Interviewer: The target is the DUF4373 domain-containing protein from Bacteroides fragilis.

Target sequence: MAIPYGGINYFPVGVNFMEENAMEVIEAKYGIKSPAIVLKLLCKIYKEGYFIRWDEEQCLIFANKAGREVQAAEVQGIIEILFIKGILDRDSYLENGILTSANIQKVWVEATKRRKRAVGTPLPDGENGKGKQKTGQCIHTTGN

Starting minibinder: NSAEAAEAAKNLTVYLRLPGDNFGTGTLTIFAEEDLTDAQIDAIISFLRSLARILKALGSKNYDYVKSLIEELERRRAQ

Computed backbone of the complex, before any changes:
């Protein structure tokens, strides 16, 4: 009964994220800051693994931390659009009180698969993955 | 170069590493799996400018870090 290794440090985002249909609908209804609220929600989910528990209290806590003038009703309305567009799985929420999706689970599985291989086959330049990360670029700024 | 950047962006994925549960303090890192073309760099800059605009509106401390990333990409682009 091992506690699962939890979240992942990186998750994929298409560079056209802000122009996706769901994000355009969300921004039109809830304003310019709404796509970043979605990104913060994804950060929270992936930090915890591949799902988070969600109810009214969690929504209030999340909205309070999300940024200036973010309301819980706004967050829940955004989540409803994510359900309608299939970005989050409504049945998981209704049945189990969690936020997740098949795509989120697929991303998590792929990321944790790389962790297992890194132990058995040392990667020359990888920090979280294979030693053959020569095809990747990391652009990094440091703060604090 | 807007049309070229839009075409380059169709399948371009970046990996975000955000500190904690929010866009607060810490490191914002973008990782790409392959060497980037100029068009791909322009597409990433466009995405980061949109993100920076939103982070500023939210009052997020990550605004400065995203701004620094844009400047770094612009320097690489100019080389």

Designer: All structures and outcomes here are computed predictions, with no binding measured.

Interviewer: In the binder, do serine in place of Glu34, leucine in place of Phe47 and glutamate in place of Arg53 leave binding intact?

Designer: Yes, predicted binding is essentially untouched, and the starting design remains the parent, the best so far, on which each trial builds. Leucine keeps target Val15 and Met18 but loses Val13, and position 53 lets go of target Ile32. New packing elsewhere may compensate.

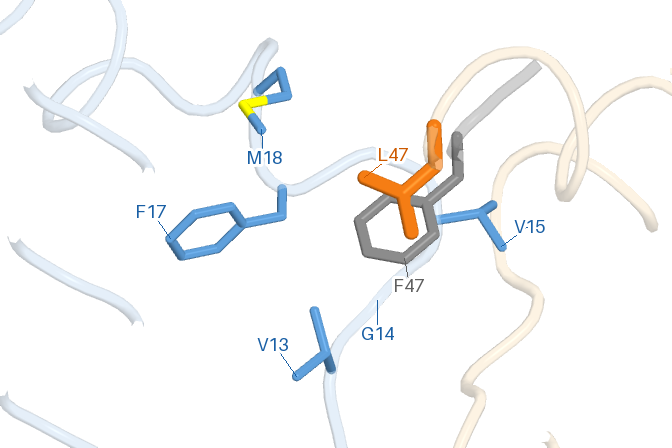
Leucine (orange) in place of binder Phe47 (gray), with target Val13, Val15 and Met18 (blue). These views use one predicted model apiece and draw its polar contacts as dashes; only those that persist from model to model count as bonds in the text.

Interviewer: Are methionine in place of Phe31, tryptophan in place of Leu51 and arginine in place of Tyr65 likely to strengthen binding?

Designer: No, they probably weaken it, and the binder cannot be placed reliably. Leu51 lies against target Met18, where tryptophan may be too bulky.

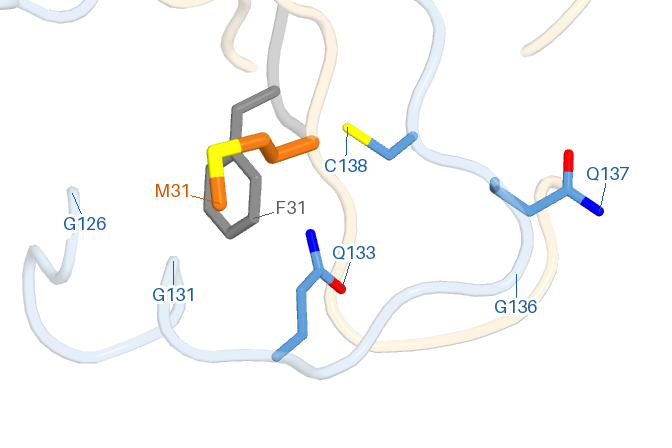
Methionine in place of Phe31, with target Gln137 and Cys138.

Interviewer: How would you describe the impact of isoleucine in place of Thr27 and aspartate in place of Glu33?

Designer: Negligible, most likely, so the parent stays. Both original residues only graze the target, and neither replacement adds a contact.

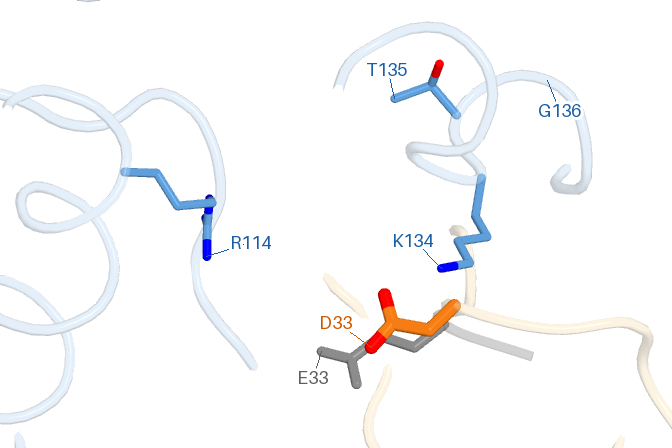
Aspartate in place of Glu33, with target Thr135 and Gly136.

Interviewer: Give a verdict on leucine in place of Phe31, phenylalanine in place of Glu33 and tyrosine in place of Phe47: tighter, looser or the same?

Designer: Looser, by prediction, with no dependable arrangement. Tyrosine may bury a polar hydroxyl among target Val13, Val15 and Met18, though its effect isn't isolated.

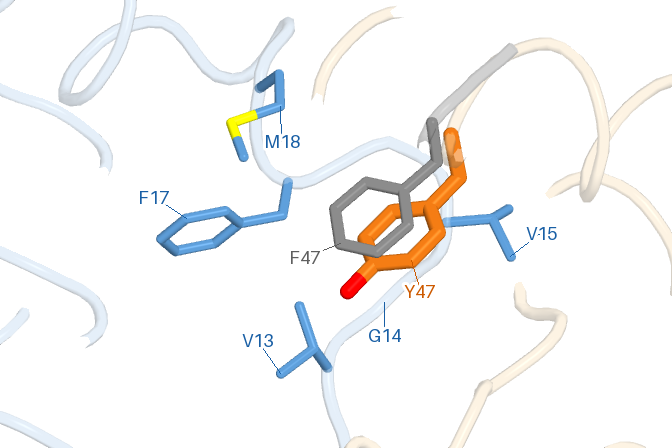
Tyrosine in place of Phe47, with target Val13, Val15 and Met18.

Interviewer: Do glutamine in place of Glu33, valine in place of Ala43 and aspartate in place of Ile44 leave binding intact?

Designer: No, they are predicted to impair it severely, leaving the placement uncertain. The old contacts are too faint to explain that; perhaps a charge at 44 destabilizes the binder's second helix.

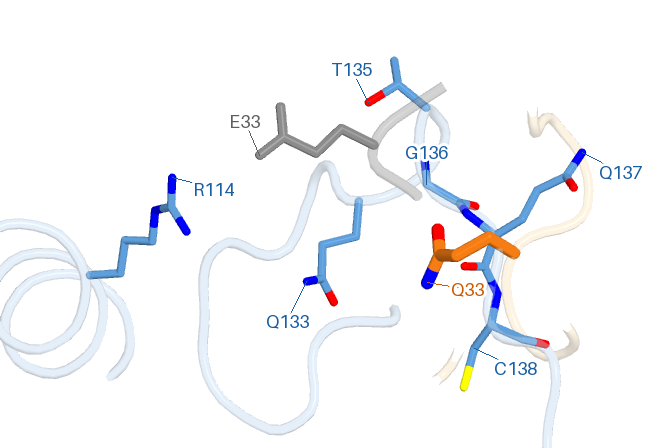
Glutamine in place of Glu33, overlaid on the parent's pose, with target Gly136 and Gln137.

Interviewer: Are aspartate in place of Tyr15, glutamine in place of Leu18 and arginine in place of Glu33 likely to strengthen binding?

Designer: No, they probably weaken it greatly, and no convincing complex emerges. In the binder's first strand, Tyr15 covers target Tyr10, Phe11 and Pro12, while Leu18 meets target Cys43. Polar replacements would plausibly forfeit that packing.

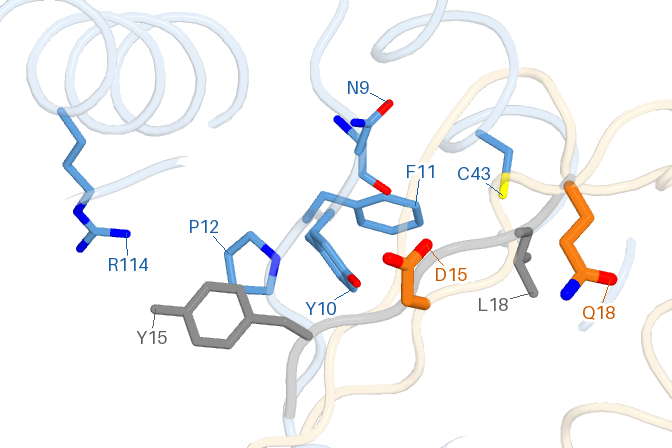
Aspartate in place of Tyr15 and glutamine in place of Leu18, overlaid on the parent's pose, with target Tyr10, Pro12 and Cys43.

Interviewer: What is the impact of methionine in place of Val14 and histidine in place of Arg17?

Designer: Negative, most likely, with the docking unresolved. Val14 pairs its backbone with target Val13, and Arg17 rests on target Asn9 and Tyr10. Valine favors strands, so losing it may loosen the pairing.

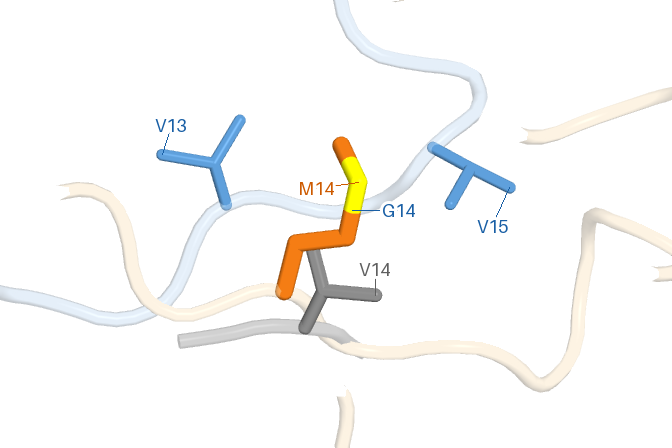
Methionine in place of Val14, with target Val13 and Val15.

Interviewer: Your verdict on methionine in place of Leu16, lysine in place of Arg17 and proline in place of Glu33?

Designer: Much tighter, as modelled, and this becomes the parent. Met16 keeps the backbone hydrogen bond to target Phe11, Lys17 stays on target Tyr10, and Pro33 makes no lasting contact. The binder shifts, and its Leu18 gains target Phe11 and Leu39 as position 16 gives up Leu39. That repacking may help, but no single replacement can take credit.

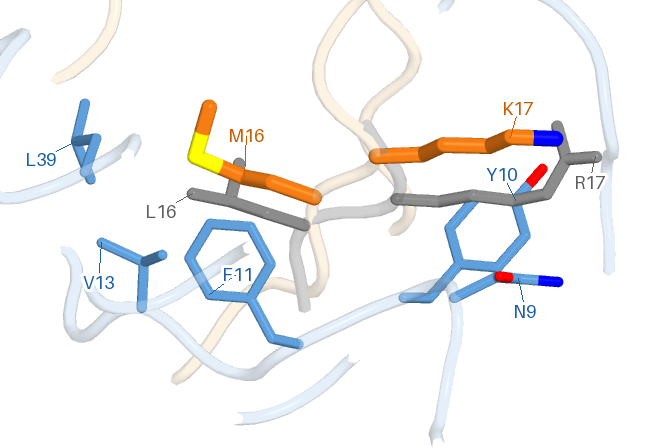
Methionine in place of Leu16 and lysine in place of Arg17, with target Tyr10, Phe11 and Val13.

Interviewer: Do glutamate in place of Ile30, phenylalanine in place of Leu48 and lysine in place of Arg53 leave binding intact?

Designer: No, predicted binding falls sharply. Position 53 loses a salt bridge to target Glu27 and packing against Ile32, position 30 leaves target Cys138, and the binder moves. Losing Arg53 is tolerated in the first trial, so it may not be the cause.

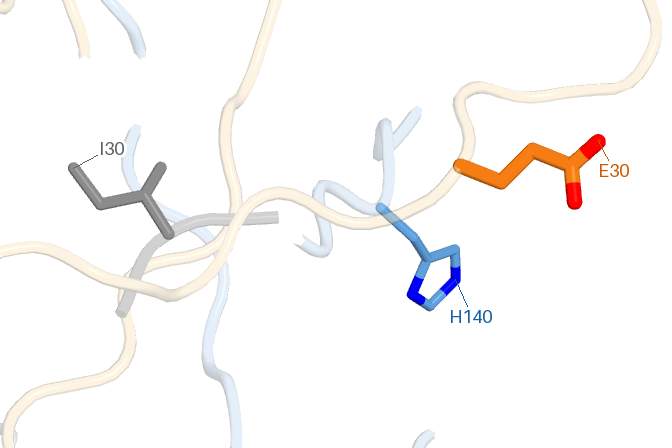
Glutamate in place of Ile30, the parent overlaid on the new pose, with target His140.

Interviewer: Are leucine in place of Ile30, leucine in place of Ser50 and glutamate in place of Ala57 likely to strengthen binding?

Designer: No, they probably weaken it greatly. Leu30 gains a backbone hydrogen bond to target Ile139, and the other two keep their partners. Packing against target Leu39 and Val15 thins elsewhere, which hardly explains so large a drop.

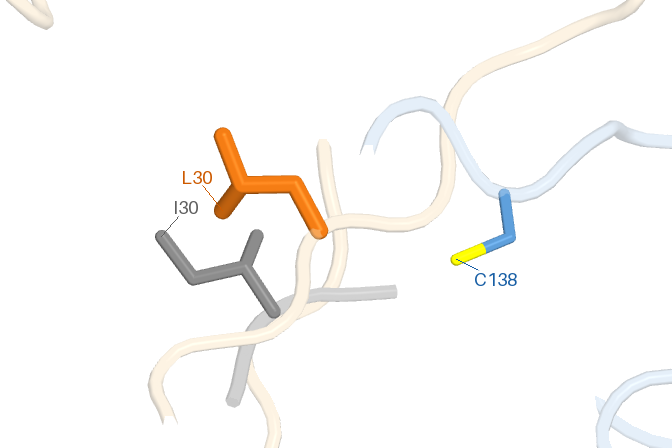
Leucine in place of Ile30, with target Cys138.

Interviewer: How would you describe the impact of glycine in place of Lys10 and glutamate in place of Thr29?

Designer: Negligible, most likely, so neither is kept. Glu29 adds a hydrogen bond to target Tyr10, which may only repay the cost of shedding water.

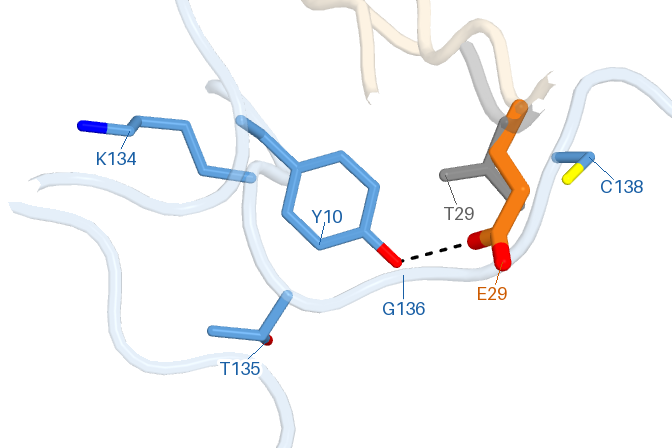
Glutamate in place of Thr29, with target Tyr10.

Interviewer: Arginine in place of Lys10 and phenylalanine in place of Leu51: tighter, looser or the same?

Designer: Looser, in the prediction. Phe51 presses on target Met18 and Leu39, which leucine only brushes, and position 10 stays marginal. However, binder Phe23 trades target Leu39 for Lys40, and binder Ala43 loses target Val15, possibly outweighing the gain.

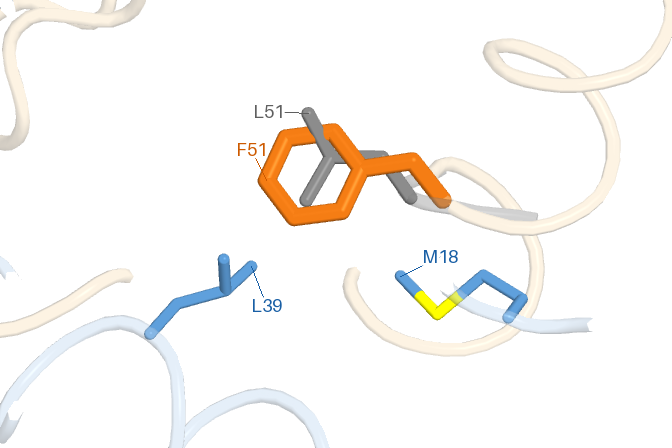
Phenylalanine in place of Leu51, with target Met18 and Leu39.

Interviewer: Do glutamine in place of Thr29, tyrosine in place of Ile30 and phenylalanine in place of Arg76 leave binding intact?

Designer: No, they are expected to impair it badly, and the computed complex is unreliable. Thr29 sits against target Tyr10, while the others touch lightly. Every trial replacing Ile30 so far fares poorly, suggesting it supports the binder's fold.

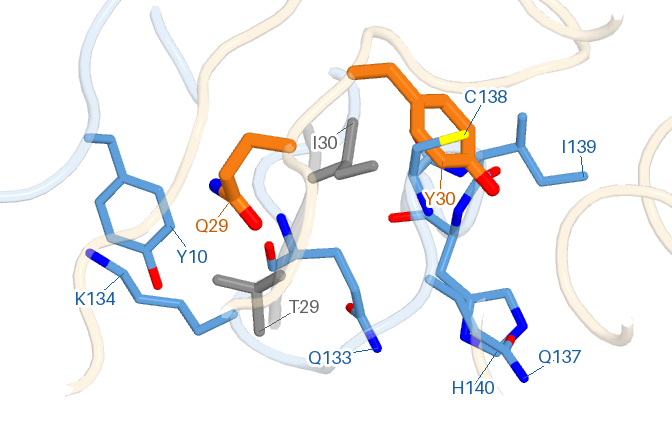
Tyrosine in place of Ile30 and glutamine in place of Thr29, overlaid on the parent's pose, with target Tyr10 and Cys138.

Interviewer: Are phenylalanine in place of Leu18 and lysine in place of Asp21 likely to strengthen binding?

Designer: No, probably neutral, and the parent stands. Position 21 loses a hydrogen bond to target Lys40. Phe18 loses target Leu39 but keeps Phe11 and Cys43, so another hydrophobic side chain seems acceptable there.

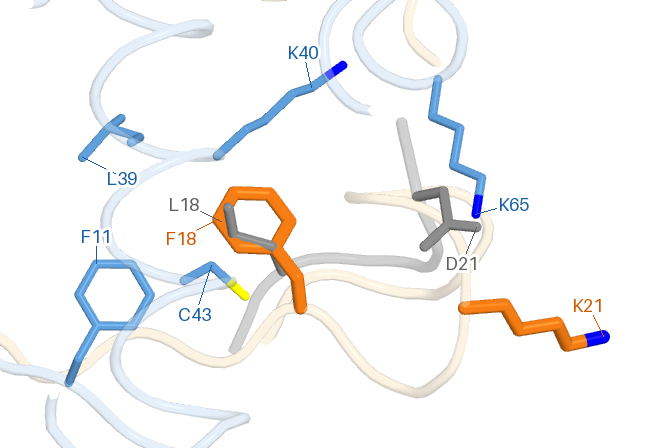
Phenylalanine in place of Leu18 and lysine in place of Asp21, with target Phe11, Lys40 and Cys43.

Interviewer: What is the impact of glutamine in place of Asn22 and isoleucine in place of Phe47?

Designer: Strongly negative, most likely, with no trustworthy placement. Isoleucine branches near the backbone and may fit target Val15 and Met18 less well than phenylalanine or leucine. Losing Asn22, near target Lys65, could also matter.

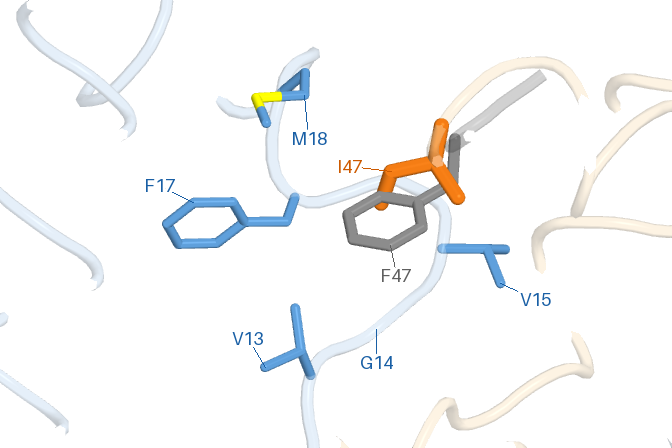
Isoleucine in place of Phe47, with target Val13, Val15 and Met18.

Interviewer: Your verdict on glutamate in place of Gly24 and threonine in place of Ile44?

Designer: Tighter, as computed, and both enter the parent. Glu24 finds no steady partner, and Thr44 skims target Val15 as isoleucine does. Binder Phe47 gains target Phe17, so the benefit may be indirect.

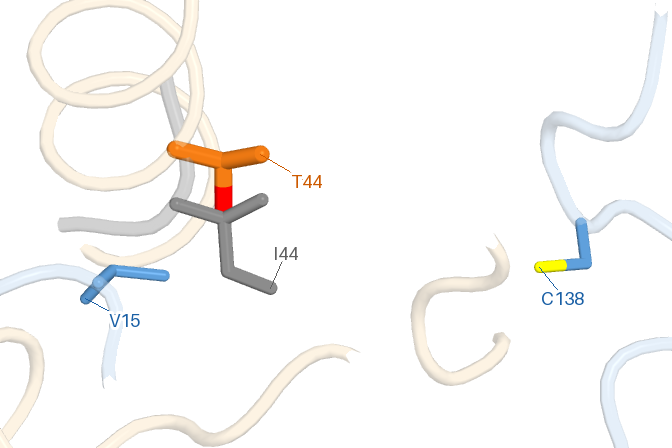
Threonine in place of Ile44, with target Val15 and Cys138.

Interviewer: Do glutamate in place of Pro19, aspartate in place of Thr25 and phenylalanine in place of Leu51 leave binding intact?

Designer: Yes, and they are predicted to improve it, making a new parent. Phe51 again settles on target Met18 and Leu39. Neither new acid holds the target, but binder Asp21 and Glu24 gain target Lys65 and Gly67. Since Phe51 also appears in a losing trial, the surrounding changes may make the difference.

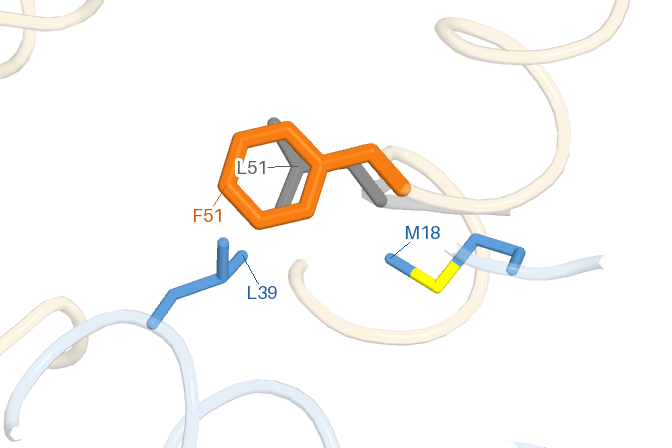
Phenylalanine in place of Leu51, with target Met18 and Leu39.

Interviewer: Are isoleucine in place of Phe31 and aspartate in place of Pro33 likely to strengthen binding?

Designer: No, probably neutral, so neither is kept. Position 31 swaps a faint touch on target Ile139 for packing against Tyr10, Asp33 stays unengaged, and changes elsewhere appear to balance.

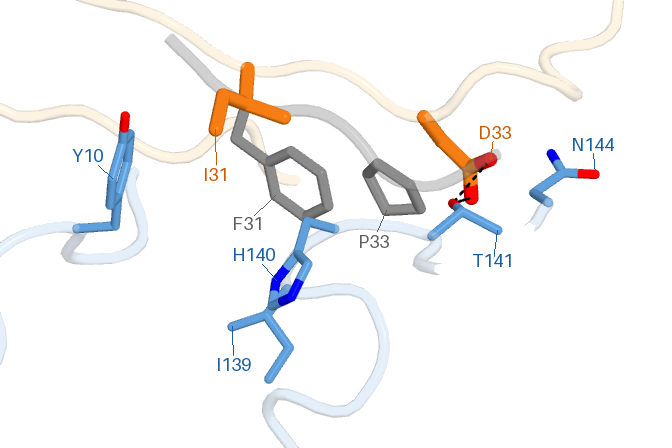
Isoleucine in place of Phe31 and aspartate in place of Pro33, with target Tyr10 and Ile139.

Interviewer: Which design is best overall?

Designer: The current parent, carrying Met16, Lys17, Glu19, Glu24, Asp25, Pro33, Thr44 and Phe51. It is predicted to bind far better than the start, with a confidently modelled interface.

Final sequence: NSAEAAEAAKNLTVYMKLEGDNFEDGTLTIFAPEDLTDAQIDATISFLRSFARILKALGSKNYDYVKSLIEELERRRAQ

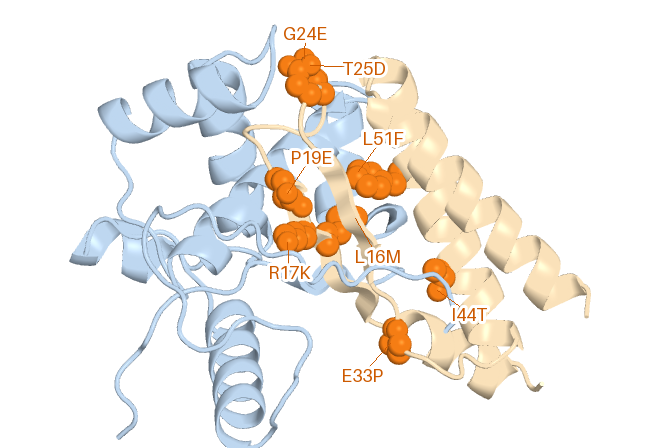
The final complex, with the target pale blue, the binder pale orange and the changed side chains as orange spheres.

Interviewer: What does this target want from a binder?

Designer: The predictions favor backbone pairing of binder positions 12, 14 and 16 with target Val15, Val13 and Phe11. That stretch does best with valine at 14, an aromatic at 15, methionine at 16, lysine at 17 and a hydrophobic residue at 18. They also favor hydrophobic helix residues at 47, 51 and 54 around target Met18, and an acidic loop near target Lys40 and Lys65 that sets binder Phe23 against target Ala36 and Leu39.

They disfavor replacing binder Ile30, polar residues at 15 and 18, aspartate at 44, tyrosine or isoleucine at 47, and tryptophan at 51. Each preference is an inference, since every trial combines replacements.